Substitutions in a nanobody against a Bdellovibrionales 2Fe-2S ferredoxin-type domain

The nanobody covered an exposed strand near the N-terminus of its target, a 2Fe-2S ferredoxin-type domain-containing protein from Bdellovibrionales, along with the helix beside it. All structures and binding outcomes here were predicted by computation, and none came from an experiment.

Target sequence: MPKVIIPQKNMTLDVEVGSNLMQVLLQAGLPVASSCDGDGICSMCRMKISGDVNPPELYEMDSLKRNKCEEGDRLSCQISITQDITVHTKYW

Starting nanobody: DVQLQASGGGSVQAGGSLRLSCVASQNIFSTARSGWYRQVPGSQRERVALIVNNIKVYAGSVEGRFTISRDNAKNSIYLQMNNLKPEDSAVYYCRAEDDSEYWGQGTQVTVSS

In silico complex, binder last:
């Protein structure tokens, strides 16, 4: 099972392949904000991700630019987990 | 009115293993956020391991050494604790949460160096 490593919270999650990153973080009790319910329109779920993940679609890239997110930010609601990843946010 | 009963604690030497069990009076672990916490006197309870649906959550300090599991047919969750260290010494509590929060009475784990 792929792992989500969360150094800021000293936590590791074992998740099923294909799990949505925002959803598994919320189920683990971590605060991930969203005003768009994970549709990729806002950027409140933004975070840095180390590891192999799906590439961003054009609408995610547009949302990141529109919301002036930092270089390398991803929207956790748009991430499908297939490999071990490490995540970091400025809002934890 | 759900009751949880934790057991399986004891004294072991460092490097040893223990298996904790928590039995519920009703079938609650299939739907509840469930897991294990531990507390050393004078400190707050800390989360050790949690199981939510198919997600298992571990504190970094126990990752790779402890394994949480669930057996819904026995209304039970378990904590397999391997390669125990003195810093793992604590009272271990099981917890289940749905609309309400339920705690077991705790089971003492003591690890000697």
């Amino acid at each position: 099972m792929p792992k989500v490593i969360i150094p800021q919270k000293n936590m590791t999650l074992d998740v099923e392949v294909g799990s949505n990153l925002m959803q598994v973080l919320l189920q683990a009790g971590l605060p991930v904000a969203s005003s768009c319910d994970g549709d990729g329109i806002c950027s409140m779920c933004r975070m840095k991700i180390s590891g192999d993940v799906n590439p961003p679609e054009l609408y995610e890239m547009d949302s990141l630019k529109r919301n002036k997110c930092e270089e390398g930010d991803r929207l956790s609601c748009q991430i499908s987990i297939t490999q071990d990843i490490t995540v970091h946010t400025k809002y934890w | 009115d759900v009751q949880l009963q934790a057991s399986g604690g004891g004294s072991v030497q460092a490097g040893g293993s223990l298996r904790l069990s928590c039995v519920a009076s009703q079938n609650i672990f299939s739907t509840a956020r469930s897991g294990w916490y531990r507390q050393v006197p004078g400190s707050q309870r800390e989360r050790v391991a949690l199981i939510v649906n198919n997600i298992k959550v571990y504190a970094g300090s126990v990752e790779g050494r402890f394994t949480i599991s669930r057996d819904n047919a026995k209304n039970s969750i378990y904590l397999q604790m391997n390669n125990l260290k003195p810093e793992d010494s604590a009272v271990y509590y099981c917890r289940a949460e749905d609309d309400s929060e339920y705690w077991g009475q705790g089971t003492q784990v003591t690890v000697s160096s």

Residues were numbered sequentially along each chain, without an antibody numbering scheme. The binder's CDR2 ran along the target strand, with Lys56, Tyr58 and framework Gly60 making backbone hydrogen bonds to target Asp14, Thr12 and Asn10, respectively. Each mutant was compared with the template, meaning the best design up to that point.

The first mutant, Y58D, replaced the binder tyrosine whose backbone paired with target Thr12. Predicted binding became far worse. No reliable pose emerged, so contacts could not explain the drop, though the new negative charge may have been unwelcome near target Asp14.

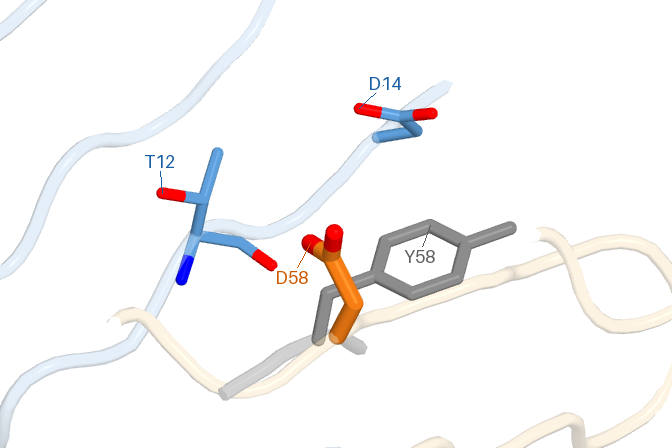
Y58D placed on the template's pose near target Thr12 and Asp14, with the old side chain gray, the new one orange and target residues blue. In every panel, a dashed line is a polar contact in that particular model; the description keeps to bonds found in a majority of the models.

V57I added a carbon to the binder valine resting against target Leu13 and Ala28. With this substitution in the template, modelled binding improved. Isoleucine touched the same residues, perhaps filling the nonpolar space between strand and helix a little more fully. It was carried forward.

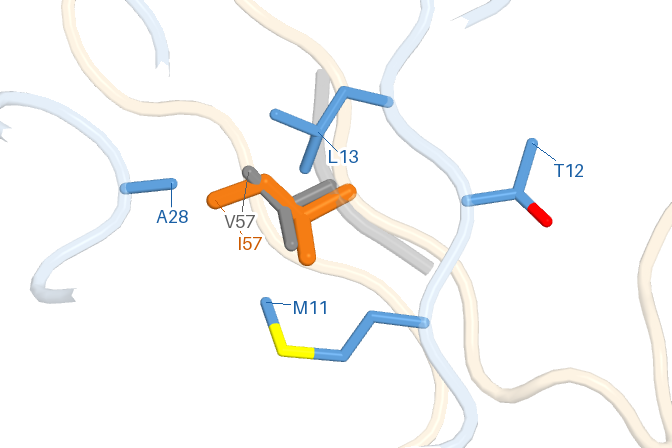
V57I with target Leu13 and Ala28.

Binder Ile55 lay against target Val15, Val24 and Gln27, and I55R changed it to arginine. This mutant was predicted to bind much less strongly. It could not be placed with confidence, probably because a long, charged side chain suited that largely hydrophobic patch poorly.

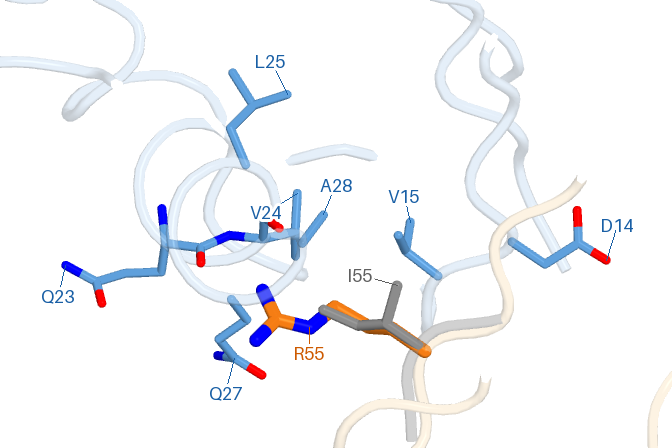
I55R placed on the template's pose near target Val15, Val24 and Gln27.

K56R exchanged one basic residue for another where the binder backbone bonded to target Asp14. Here, computed binding got better. Arginine kept the same backbone bond and added no contact that would account for the gain. The template became K56R+V57I.

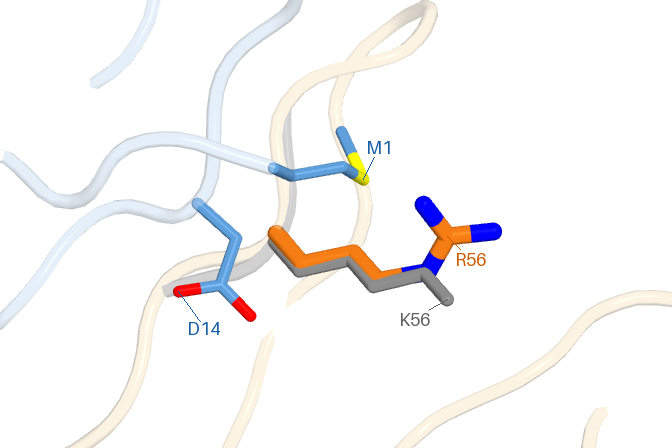
K56R with target Met1 and Asp14.

I55K put lysine in place of the isoleucine touching target Val15, Val24 and Gln27. On its introduction, predicted binding declined sharply. As with arginine, the pose was uncertain, consistent with the cost of burying a charge against two valines.

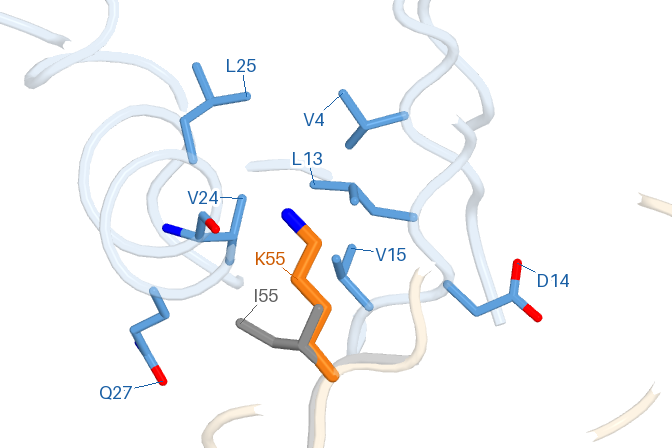
I55K overlaid on the template's pose near target Val15, Val24 and Gln27.

I57H set an imidazole ring where binder Ile57 met target Leu13 and Ala28. The mutant was expected to bind far more weakly. No dependable pose was found, and the flat, polar ring was likely a poor match for these aliphatic neighbors.

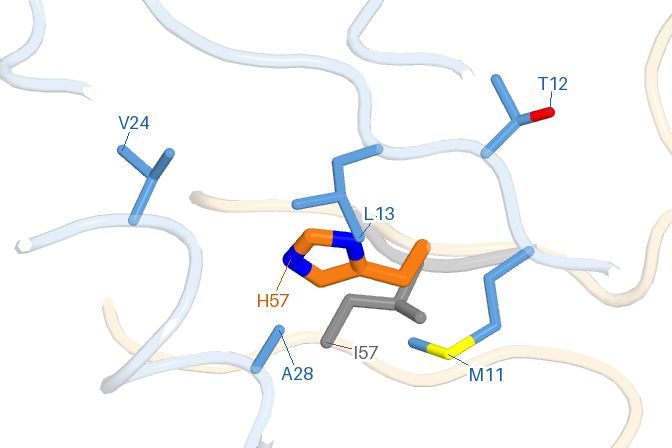
I57H overlaid on the template's pose near target Leu13 and Ala28.

I55L moved the branch point of the side chain that contacted target Val15, Val24 and Gln27. In this case, modelled binding got worse. Leucine shifted away from both valines to touch Leu13, Gln27 and Ala28, and binder Asn53 lost its hydrogen bond to Gln27. Shape apparently mattered here as well as hydrophobicity.

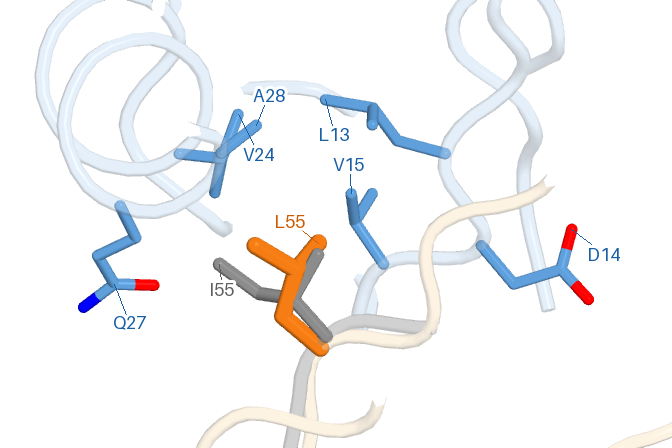
I55L among target Leu13, Val15, Val24, Gln27 and Ala28.

Binder Ala59 only grazed target Asn10, and A59W enlarged it to tryptophan. Once this was introduced, predicted binding improved. The indole lay against target Met11, presumably covering nonpolar surface beyond alanine's reach. The template became K56R+V57I+A59W.

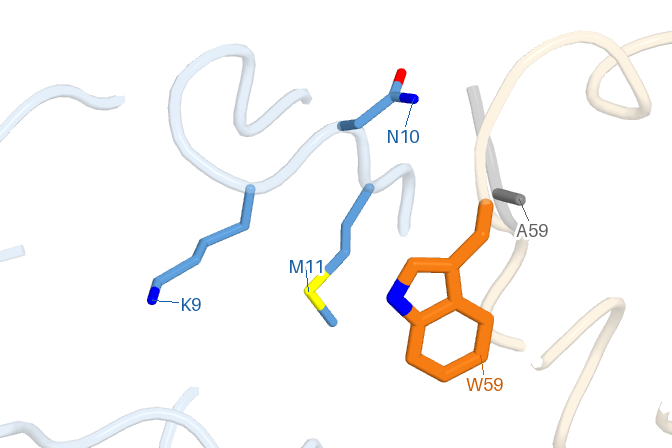
A59W with target Lys9, Asn10 and Met11.

D98S removed a charge from CDR3, at a residue with no lasting target contact. The mutant was predicted to bind about as strongly as the template. Serine also stayed clear of the target, which probably explained the indifference, and Asp98 remained.

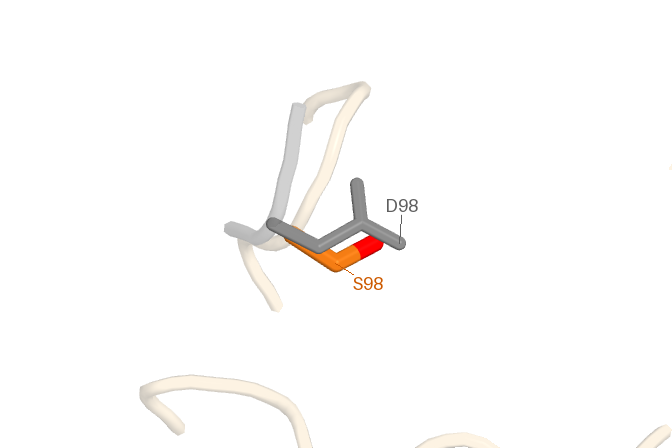
D98S, with no target residue close enough to draw.

I57V restored the original valine in place of the isoleucine against target Leu13 and Ala28. Computed binding stayed about where it was. Valine held both contacts, and binder Ile55 now also reached Leu13. Isoleucine was retained, but its earlier advantage was not evident in this background.

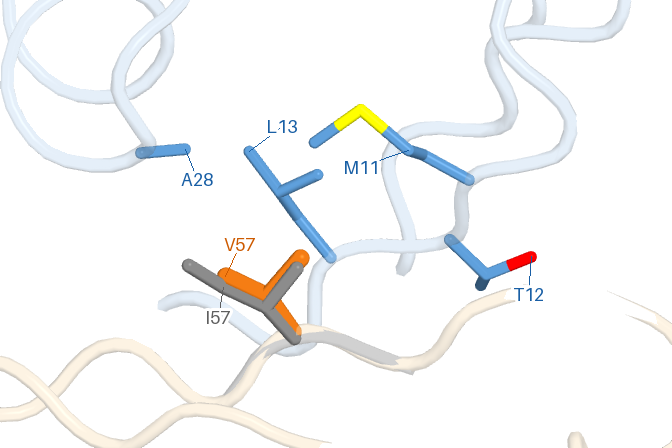
I57V with target Leu13 and Ala28.

I55V shortened the binder side chain nestled against target Val15, Val24 and Gln27. With valine introduced, predicted binding held roughly steady. It touched Leu13, Val15 and Val24, suggesting that a beta-branched hydrophobe preserved the fit to the valines. Binder Asn53 again lost its bond to Gln27, so that loss alone was unlikely to explain the leucine result. Ile55 stayed.

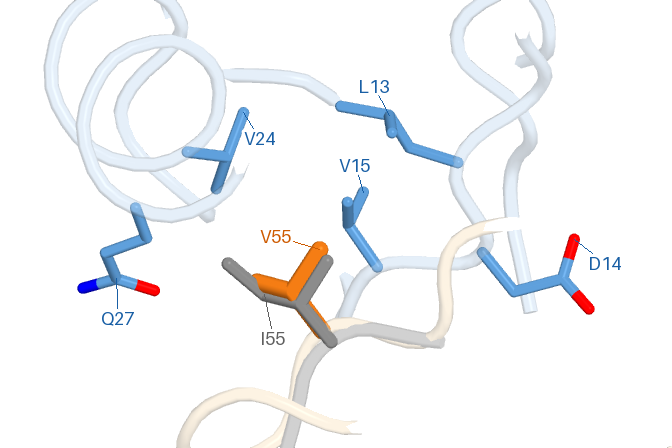
I55V with target Leu13, Val15 and Val24.

R33D reversed the charge of the CDR1 arginine that hydrogen-bonded to the backbone of target Gln27. This mutant was expected to bind less strongly. Aspartate made no stable contact, being short and unable to donate to a backbone carbonyl. Binder Asn53 switched to the Gln27 backbone and Ile55 gained Leu13, while Asn54 let go of target Glu16. The lost arginine bond and this rearrangement may both have contributed.

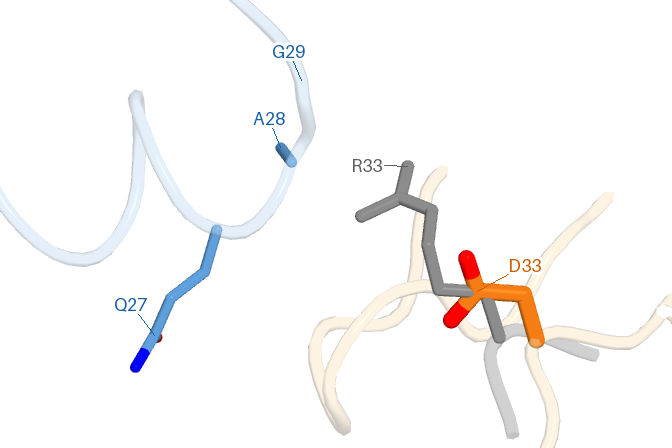
R33D near target Gln27, Ala28 and Gly29.

I57T placed a hydroxyl where binder Ile57 contacted target Leu13 and Ala28. Modelled binding became much worse. Threonine touched Met11 and Leu13 but lost Ala28, while binder Ile55 picked up Leu13. Since the similarly shaped valine had been tolerated, polarity was the likely problem.

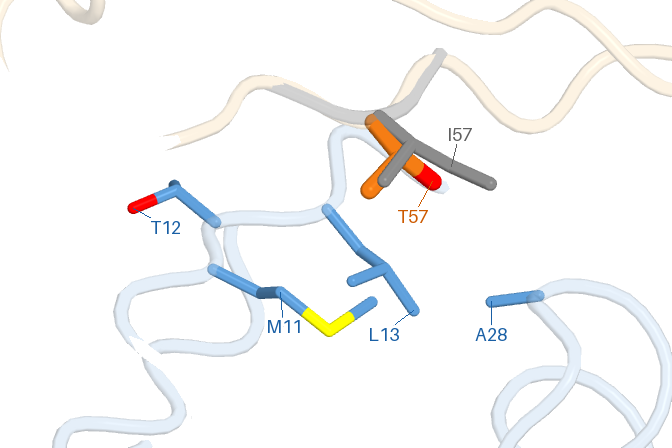
I57T with target Met11, Leu13 and Ala28.

Binder Asn54 leaned against target Glu16 and hydrogen-bonded to it, and N54K gave it a positive charge. When lysine was introduced, predicted binding was essentially unchanged. It stayed against Glu16 and formed a salt bridge, which may have been too exposed to water to add much. Asn54 was kept.

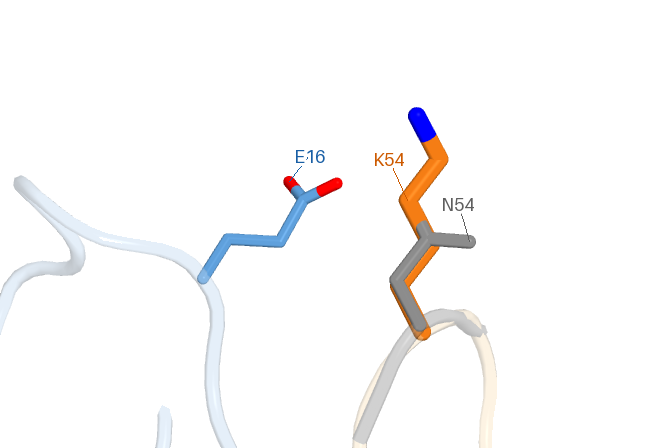
N54K with target Glu16.

I55N swapped the isoleucine against target Val15, Val24 and Gln27 for a neutral amide. The mutant was predicted to bind more weakly. Asparagine kept Val15 and hydrogen-bonded to Gln27, which binder Val52 now touched too, but Val24 was lost. The new polar bond seemingly did not repay the missing hydrophobic contact.

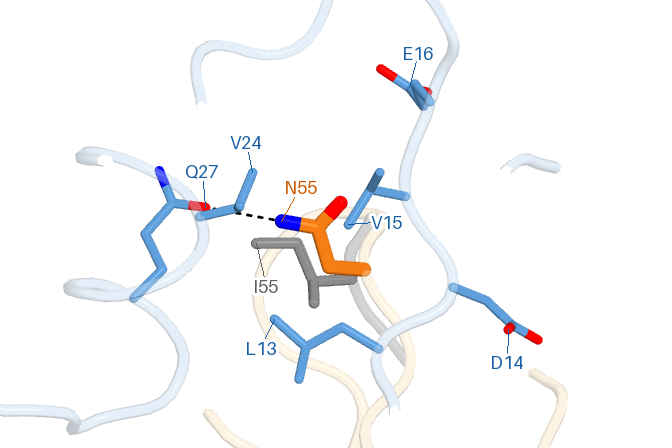
I55N with target Val15, Val24 and Gln27.

N54Y put an aromatic ring in place of the asparagine bonded to target Glu16. Computed binding remained about the same. Tyrosine rested against Glu16 without the hydrogen bond, suggesting that no particular polar interaction was needed there. The template was unchanged.

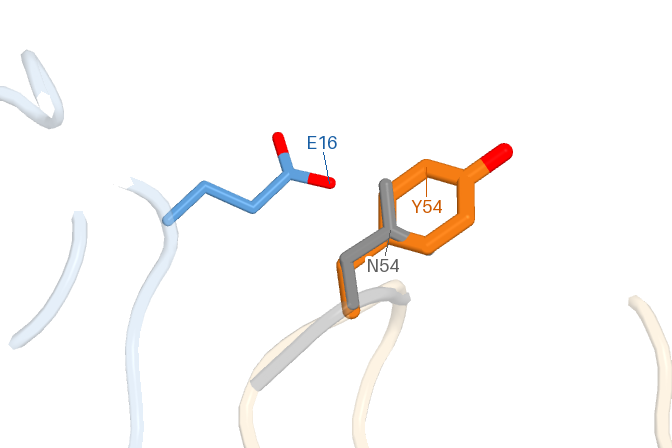
N54Y with target Glu16.

Y58D, again replacing the tyrosine paired with target Thr12, was then tried in the K56R+V57I+A59W template. Predicted binding declined, though less steeply than before. The backbone bond survived and binder Gly60 gained a hydrogen bond to target Asn10, but Asp58 sat close to target Asp14, and binder Glu63 lost its salt bridge to Lys3 and its contact with Thr12. Charge repulsion was a plausible cause, although removal of the ring could also have mattered.

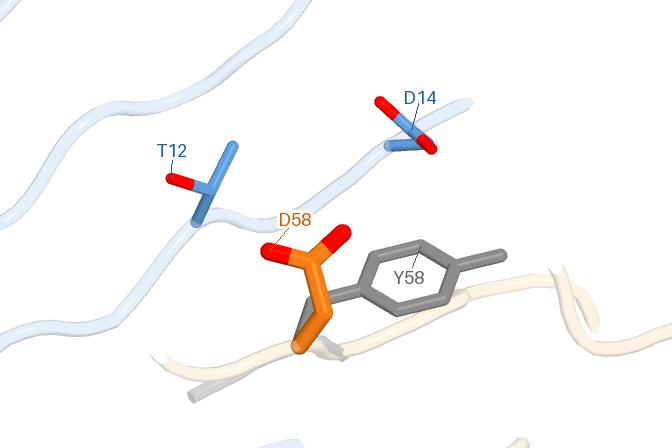
Y58D with target Thr12 and Asp14.

W59Y put a smaller aromatic in place of the binder tryptophan lying against target Met11. This mutant was expected to bind about equally well. Tyrosine kept the Met11 contact, so either ring appeared sufficient, and Trp59 was retained.

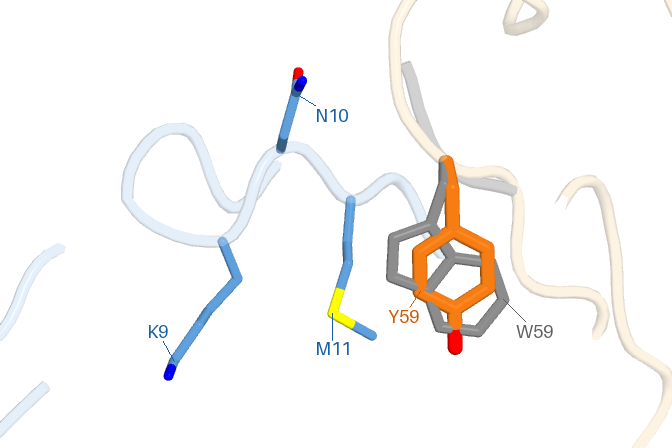
W59Y with target Lys9, Asn10 and Met11.

The best design overall was K56R+V57I+A59W. It was predicted to bind far better than the starting nanobody, with moderate confidence in the modelled interface.

Final nanobody: DVQLQASGGGSVQAGGSLRLSCVASQNIFSTARSGWYRQVPGSQRERVALIVNNIRIYWGSVEGRFTISRDNAKNSIYLQMNNLKPEDSAVYYCRAEDDSEYWGQGTQVTVSS

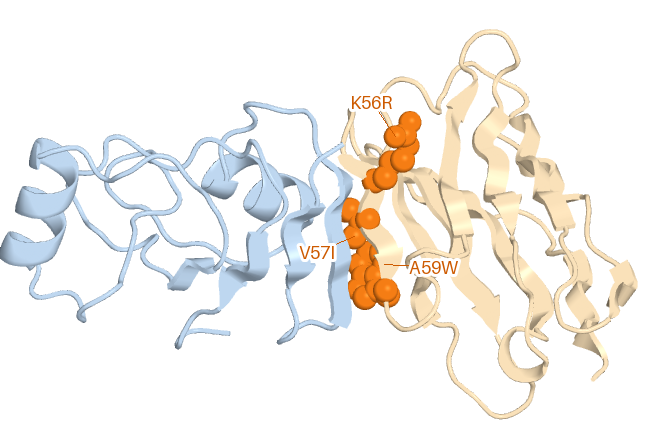
The final complex, with the target pale blue, the binder pale orange and side chains that differ from the start as orange spheres.

The predictions favored a binder that paired its backbone with target Asn10, Thr12 and Asp14 and laid nonpolar side chains between that strand and the helix. Binder positions 55 and 57 did best with isoleucine or valine, the former against target Val15 and Val24 and the latter against Leu13 and Ala28. Tryptophan or tyrosine at 59 covered target Met11. Arginine was preferred to lysine at 56, and Arg33 and Tyr58 were worth keeping, though each was compared only with aspartate. Binder Glu63 met target Lys3 but was never varied, while positions 54 and 98 tolerated the changes tried. The predictions argued against charged or polar residues at 55, leucine at 55, polar residues at 57, and aspartate at 33 or 58.